Fitting an antibody Fv to a helical face of a DUF4145 protein

The site on this DUF4145 domain-containing protein from Nitrosomonadales posed a problem of mixed chemistry. Its helices and adjoining loops presented aromatic and aliphatic side chains among aspartates, lysines and glutamines. A binder had to cover the greasy patches while giving nearby polar groups either a partner or access to water. All structures and binding changes described here came from computational prediction rather than experiment.

Target sequence: MSGELIEVLREKIRLLDRMQSHLIFSQNDVRKWWQVDAPFDRWNDQQLVSLAALKARFAELQDHLASAMNVVASIENQDTRVFTYVLNYMTQIGVLDDMGDWQKIRDLRNAATHDYTEPDAIKAQHFDQLLQQADFLYAVLYKLKQFIYLTYPESSKKS

Starting Fv: VH: EVQLVQSGAEVKKPGSSVKVSCKASGYTINKYYISWVRQAPGQGLEWMGEILPVIDLIYYAQKFQGRVTITADESTSTAYMELSSLRSEDTAVYYCARSRVLKPGVLDYWGQGTLVTVSS VL: NFMLTQPHSVSESPGKTVTISCTRSSGNIKSSYAQWYQQRPGSAPTTVIYRNTKRASGVPDRFSGSIDSSSNSASLTISGLKTEDEADYYCQSPDFVIVSGVFGGGTKLTVL

Folding the sequences together gives this model.
Amino acid sequence: MSGELIEVLREKIRLLDRMQSHLIFSQNDVRKWWQVDAPFDRWNDQQLVSLAALKARFAELQDHLASAMNVVASIENQDTRVFTYVLNYMTQIGVLDDMGDWQKIRDLRNAATHDYTEPDAIKAQHFDQLLQQADFLYAVLYKLKQFIYLTYPESSKKS
Amino acid sequence: EVQLVQSGAEVKKPGSSVKVSCKASGYTINKYYISWVRQAPGQGLEWMGEILPVIDLIYYAQKFQGRVTITADESTSTAYMELSSLRSEDTAVYYCARSRVLKPGVLDYWGQGTLVTVSS
Amino acid sequence: NFMLTQPHSVSESPGKTVTISCTRSSGNIKSSYAQWYQQRPGSAPTTVIYRNTKRASGVPDRFSGSIDSSSNSASLTISGLKTEDEADYYCQSPDFVIVSGVFGGGTKLTVL
């Protein structure tokens, strides 16, 4: 029962590690040419591909982190019917400092679209924030992993 | 009254190894990280690695990978750091320090330090 | 990988205020946290500030930590300087990806 959820959780952690690796690559790829306040110009097609990958990988990591948090809350018999309750539990166990920080990052990734109705300067500010805030997701994943390792250890011997 | 008490100063020859101990009291070591930090004479602090004893989870700084071994013995409440293939630039004070699992990187209690001198 | 850059030394008179900066070369210092340690000559370091702004137990409230997100930097501010504050101060920030506790080069505070 809980053992099956713990195995699901371990598989989610392996996938999260891969997703983090992909986001780090995209983050570094964009940083090679990124200038948020440079004189305005249009992004070329290759730059647009790199930005799309950054946004997609950011959203993917955040969504799968939320899923893993939900599984942890379920194992710990917390109310998971409203995600705000899951976030509150994450602050109680130290995975998050403030659940509002998580909400701000989610709002950021939703706002960082290739919306044709927004000026490129506004889009640039959103992508600049994605670049800076990716490290928040890395910190959350690390802390979630530490809780899991401490709370749901594998068999007594480690290899 | 958390305390970390380290082994005494050592003088070593180049090419040898040193093993520094860090005995903890006032808490149970198995669910806390013990980190190792060194300081060469007149230099800054340098992180070497850490261990979480309950699951034998060990991290090493890349610079020391292959030369450093960090272990813990829960029954004696003691952590160890062994540095092999010693060189003169390994002359330093070696500190152990504790951190909490969910306050990562925060070194809240420090040992008194162990001077290791590498000379011929 | 990143570096933490601190000024080599700072000095100020007793009763005055000093600020020591620590700039992280990449990543996000706010979400990774900054710690500050005090080391008096011949002694082990002691924790002054942890997790950006929190004072360690027993640390006077004239010590404070802050973050400037726009410059990706942390600051340690010491008001009402006393001669006993003369020490080396180290900032530190973890790398959560490769798991490393990176230290700044340290700042020697002289109280004149």

Numbering runs sequentially along each chain and follows no antibody scheme. Binder residues carry the label VH or VL, and unlabelled residues belong to the target. Each variant was made from the best design so far, called the parent, and compared with it.

Variant 1. The swap VL S32Y, in CDR-L1, replaced a serine that only grazed target D135. It was predicted to strengthen binding greatly, and the variant became the parent. The tyrosine both lay against D135 and hydrogen-bonded to it. Elsewhere, VL S31 gained contact with D135, and VH I55 with P153. The longer side chain probably spanned a gap that serine could not, supplying a ring for packing and a hydroxyl suited to the carboxylate.

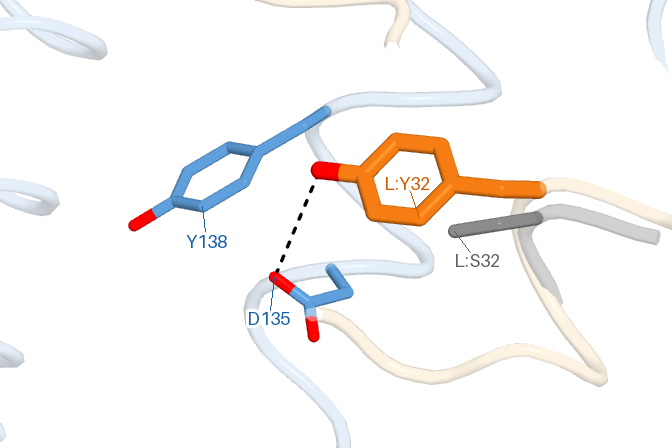
VL S32Y is shown with the old side chain in gray, the new one in orange, and target D135 and Y138 in blue. Each close-up shows one of several predicted models, with close polar atoms joined by dashes; some don't hold up in repeat predictions, and the text doesn't count them.

Variant 2. In CDR-H3, VH L102Y put tyrosine in place of a leucine that rested on target Q146 and F147. This variant was predicted to bind more weakly and was set aside. The tyrosine kept the contact with F147 but not with Q146, and VH I55 lost its contact with P153. A flat ring with a polar tip may have matched this surface less well than the branched leucine.

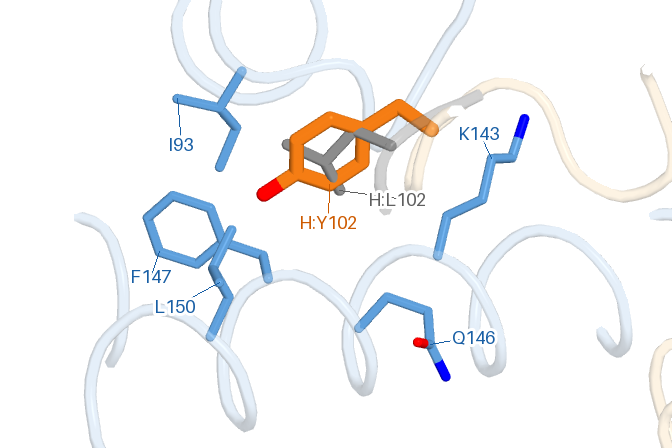
VH L102Y is shown among target I93, K143, Q146, F147 and L150.

Variant 3. VL S31F changed a CDR-L1 serine that lay against target D135 and F136. The swap was predicted to be neutral, so serine stayed. Phenylalanine retained both neighbours and also reached Q133. The position apparently had room for a ring, but extra contact with a polar glutamine may have offered a hydrophobic side chain little reward.

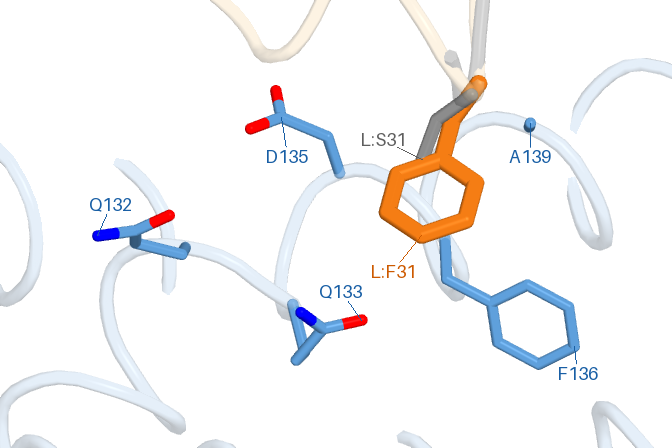
VL S31F appears beside target Q132, Q133, D135, F136 and A139.

Variant 4. VH E50K reversed the charge of a CDR-H2 glutamate that made only glancing contact with target Y142. Binding was predicted to weaken sharply, and the parent was retained. The variant could not be placed on the target with confidence, so its contacts were unknown. The glutamate's marginal contact did not explain so large a loss, though it may have helped to organize the neighbouring binder loops.

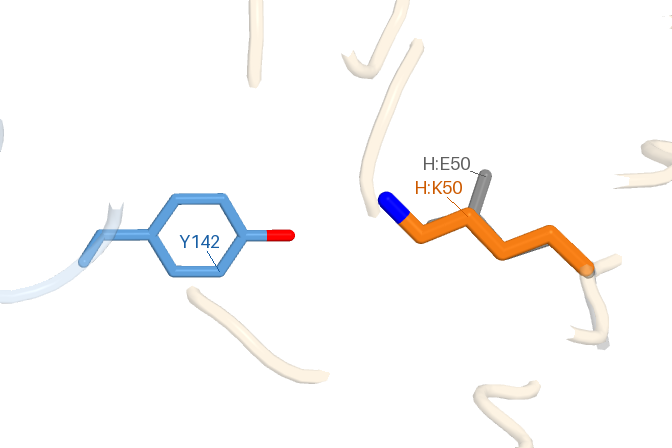
VH E50K is shown near target Y142, with the variant laid onto the parent's pose.

Variant 5. The CDR-L3 phenylalanine that sat against target A139 and Y142 was exchanged in VL F96M. This swap was predicted to be strongly deleterious and was dropped. Methionine still touched both residues, so a change of partners could not account for the result. A broad, rigid ring plausibly covered the small alanine and met the tyrosine better than a flexible chain did.

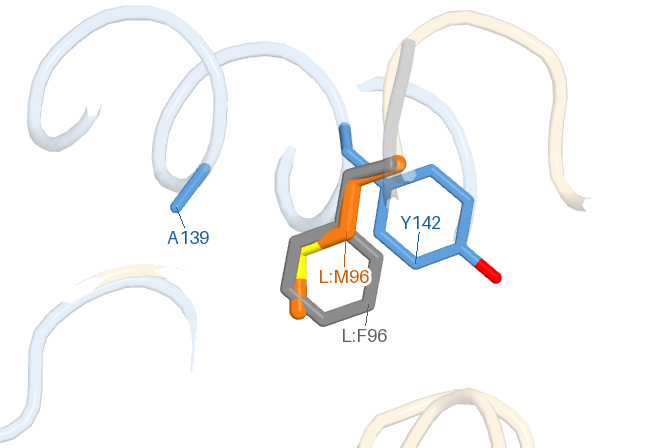
VL F96M is drawn with target A139 and Y142.

Variant 6. VH L102W returned to the CDR-H3 leucine lying on target Q146 and F147. Tryptophan was predicted to diminish binding severely, and leucine again remained. No reliable arrangement of the complex emerged. Together with the tyrosine result, this suggested a space that suited a medium aliphatic side chain and accepted aromatic rings less readily as they grew.

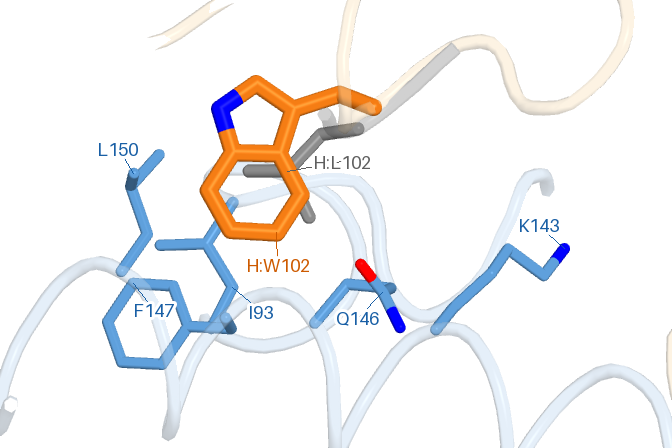
VH L102W is shown with target I93, K143, Q146, F147 and L150.

Variant 7. VL S100T added a methyl group to a CDR-L3 serine that had no consistent contact with the target. The swap was predicted to be beneficial and was carried forward, making VL S32Y/S100T the parent. Threonine made no lasting contact either, so direct interactions did not explain the gain. Its branched side chain might have steadied the loop that presented VL F96 and VL V97.

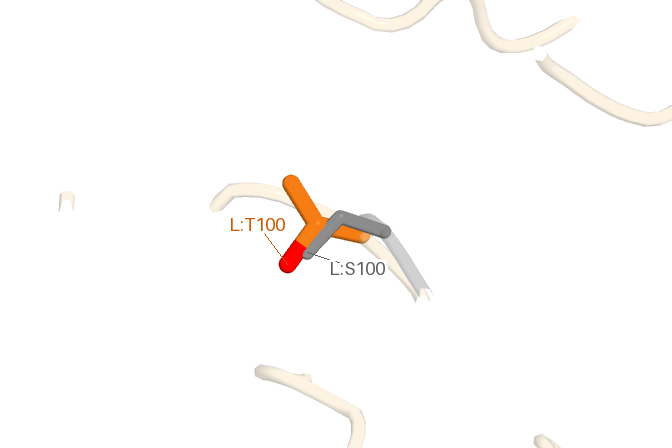
VL S100T is shown with no target residue close enough to be drawn.

Variant 8. With VH E50F, phenylalanine replaced the CDR-H2 glutamate at the fringe of target Y142. The variant was predicted to bind far more weakly and was not kept. Its placement on the target was too uncertain to interpret. Since both a cationic and an uncharged replacement fared badly, the position seemed to depend on glutamate's charge, its size, or both.

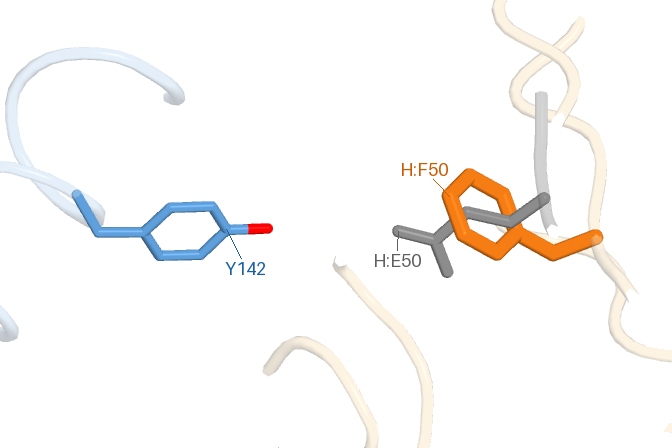
VH E50F appears next to target Y142.

Variant 9. VH D56S removed the charge from a CDR-H2 aspartate that had no stable partner on the target. Binding was predicted to be essentially unchanged, and the parent stood. Serine likewise found no partner, although VL V99 gained contact with Y142. In this parent, the aspartate's charge appeared to contribute little.

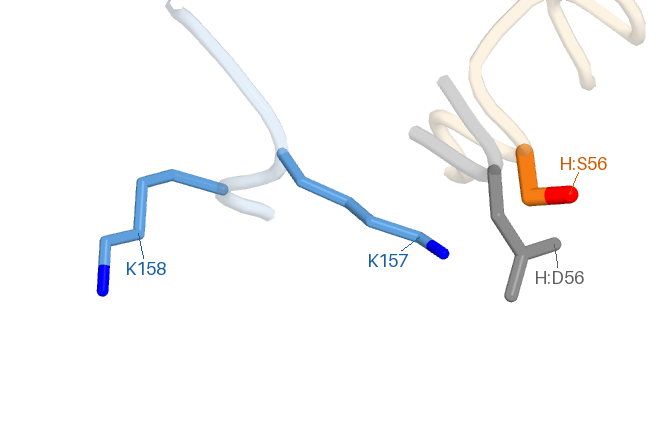
VH D56S is drawn near target K157 and K158.

Variant 10. VL N28T altered a CDR-L1 asparagine that hydrogen-bonded to the backbone of target Q132, lay against D135, and bonded to D135 through its own backbone. The predicted effect was neutral, so asparagine was kept. Threonine preserved all these interactions and added a hydrogen bond to D135, while VL V99 again met Y142. Either small polar residue seemed adequate, perhaps because the added bond merely replaced one with water.

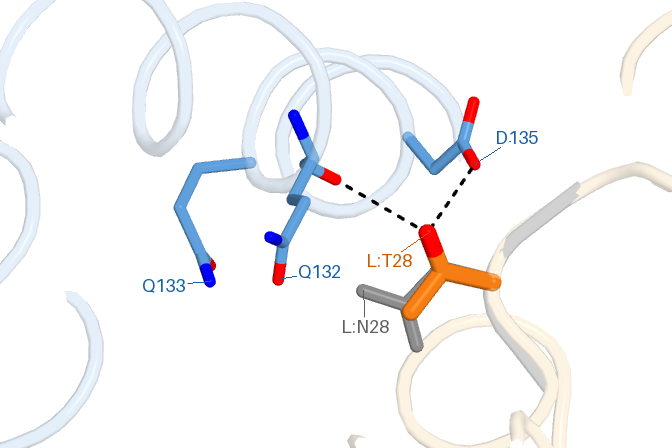
VL N28T is shown alongside target Q132, Q133 and D135.

Variant 11. In CDR-H1, VH Y33F removed the hydroxyl from a tyrosine that both hydrogen-bonded to target Q146 and pressed against it. The swap was predicted to weaken binding and was discarded. The ring still touched Q146, but the hydrogen bond was gone, as was the contact of VH L57 with Y149. Meanwhile, VH L102 reached K143, and VL S31 touched F136 and bonded to its backbone. These gains apparently fell short, suggesting that the hydroxyl was a useful partner for the glutamine's amide.

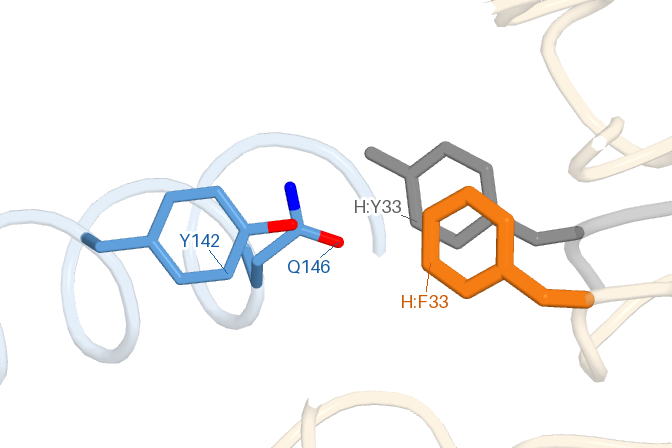
VH Y33F is shown with target Y142 and Q146.

Variant 12. VL Y33R placed arginine where a CDR-L1 tyrosine had leaned on target D97 and hydrogen-bonded to both D97 and K143. It was predicted to be highly deleterious, leaving the parent in place. Arginine formed a salt bridge with D97 but brought positive charge close to K143. VL R51 was no longer near that lysine, VL Y32 lost its hydrogen bond to D135, and VH I55 parted from P153. A neutral hydroxyl can donate to an acid and accept from an amine, which probably suited this pair better than a cation attracted to only one of them.

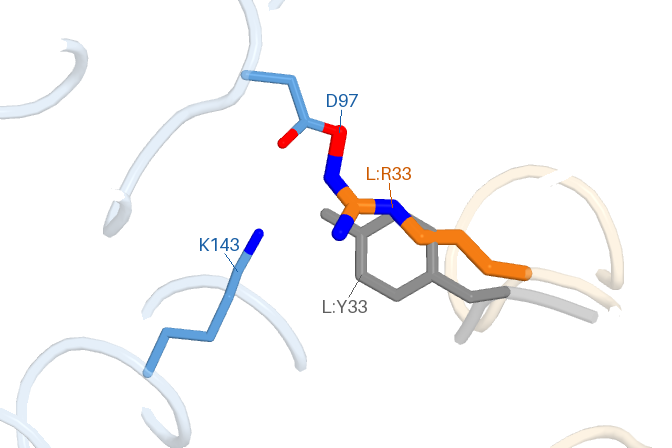
VL Y33R appears with target D97 and K143.

Variant 13. VL V97L lengthened a CDR-L3 valine nestled against target I24 and Y138. Leucine was predicted to diminish binding greatly, so valine stayed. The model gave no trustworthy pose for this variant. The valine may have occupied a snug recess where an extra carbon and a shifted branch point could not fit.

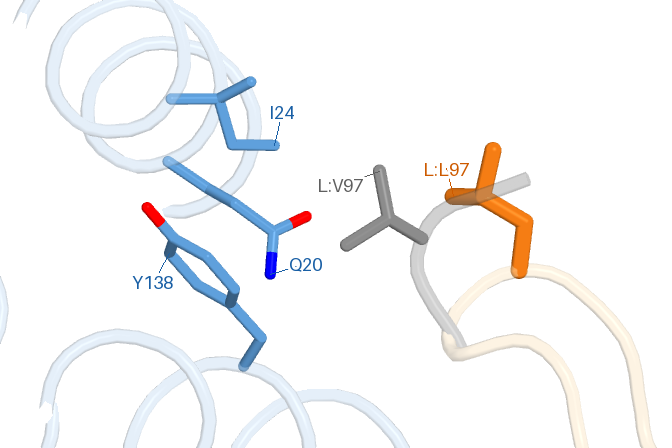
VL V97L is drawn among target Q20, I24 and Y138.

Variant 14. VL G101A gave a methyl side chain to a CDR-L3 glycine without persistent target contact. The swap was predicted to boost binding and was adopted. Alanine did not engage the target steadily either, but VL V99 gained contact with Y142, and VL R51 lost its salt bridge to D97. The VL V99 contact had also appeared in neutral variants, so it was an insufficient explanation. Alanine restricts backbone motion and may have favored the loop's bound shape.

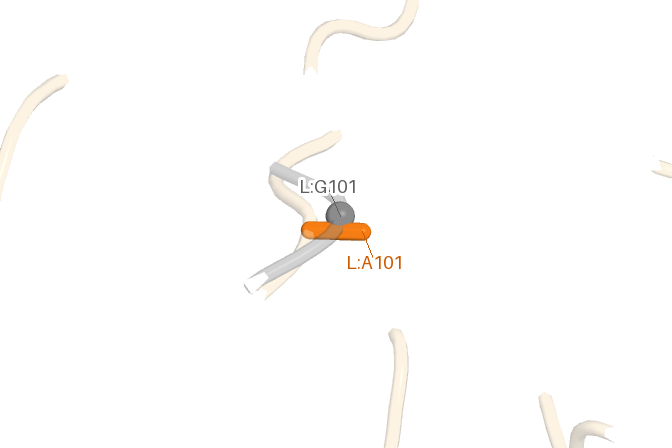
VL G101A is shown without target residues, none being near enough to draw.

The best design overall carried VL S32Y/S100T/G101A with an unchanged VH. It was predicted to bind far more tightly than the starting Fv, and its interface was modelled with confidence.

Final Fv: VH: EVQLVQSGAEVKKPGSSVKVSCKASGYTINKYYISWVRQAPGQGLEWMGEILPVIDLIYYAQKFQGRVTITADESTSTAYMELSSLRSEDTAVYYCARSRVLKPGVLDYWGQGTLVTVSS VL: NFMLTQPHSVSESPGKTVTISCTRSSGNIKSYYAQWYQQRPGSAPTTVIYRNTKRASGVPDRFSGSIDSSSNSASLTISGLKTEDEADYYCQSPDFVIVTAVFGGGTKLTVL

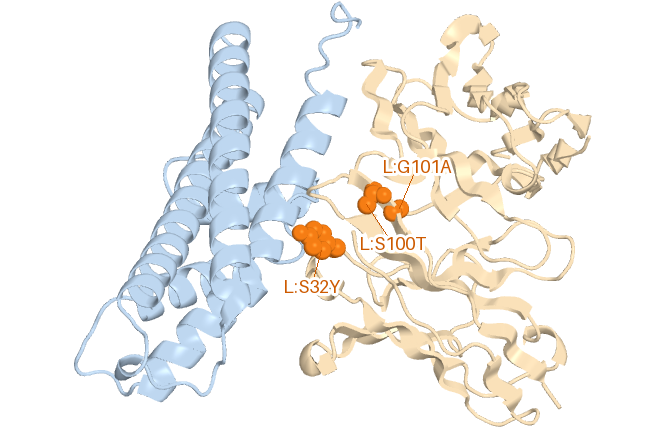
The whole final complex is shown with the target in pale blue, the binder in pale orange, and side chains that differ from the start as orange spheres.

Taken together, the predictions favored tyrosines at the polar parts of this site: VL Y32 against target D135, VL Y33 between D97 and K143, and VH Y33 against Q146. The hydrophobic parts called for particular shapes, namely an aromatic ring at VL F96 over A139 and Y142, a compact branched side chain at VL V97 against I24 and Y138, and leucine at VH L102 beside F147. VH I55, VH L57 and VH V101 also covered the region of Y149 and L150, although they were never varied.

Away from the main contacts, the predictions favored keeping VH E50 and using threonine and alanine at VL positions 100 and 101, possibly for loop support. VL N28, VL S31 and VH D56 each tolerated the one replacement tried, although VH D56 paired with K158 in the final model. The predictions argued against large aromatics at VH 102, lysine or phenylalanine at VH 50, a longer side chain at VL 97, methionine at VL 96, loss of the VH Y33 hydroxyl, and a positive charge at VL 33 beside target K143.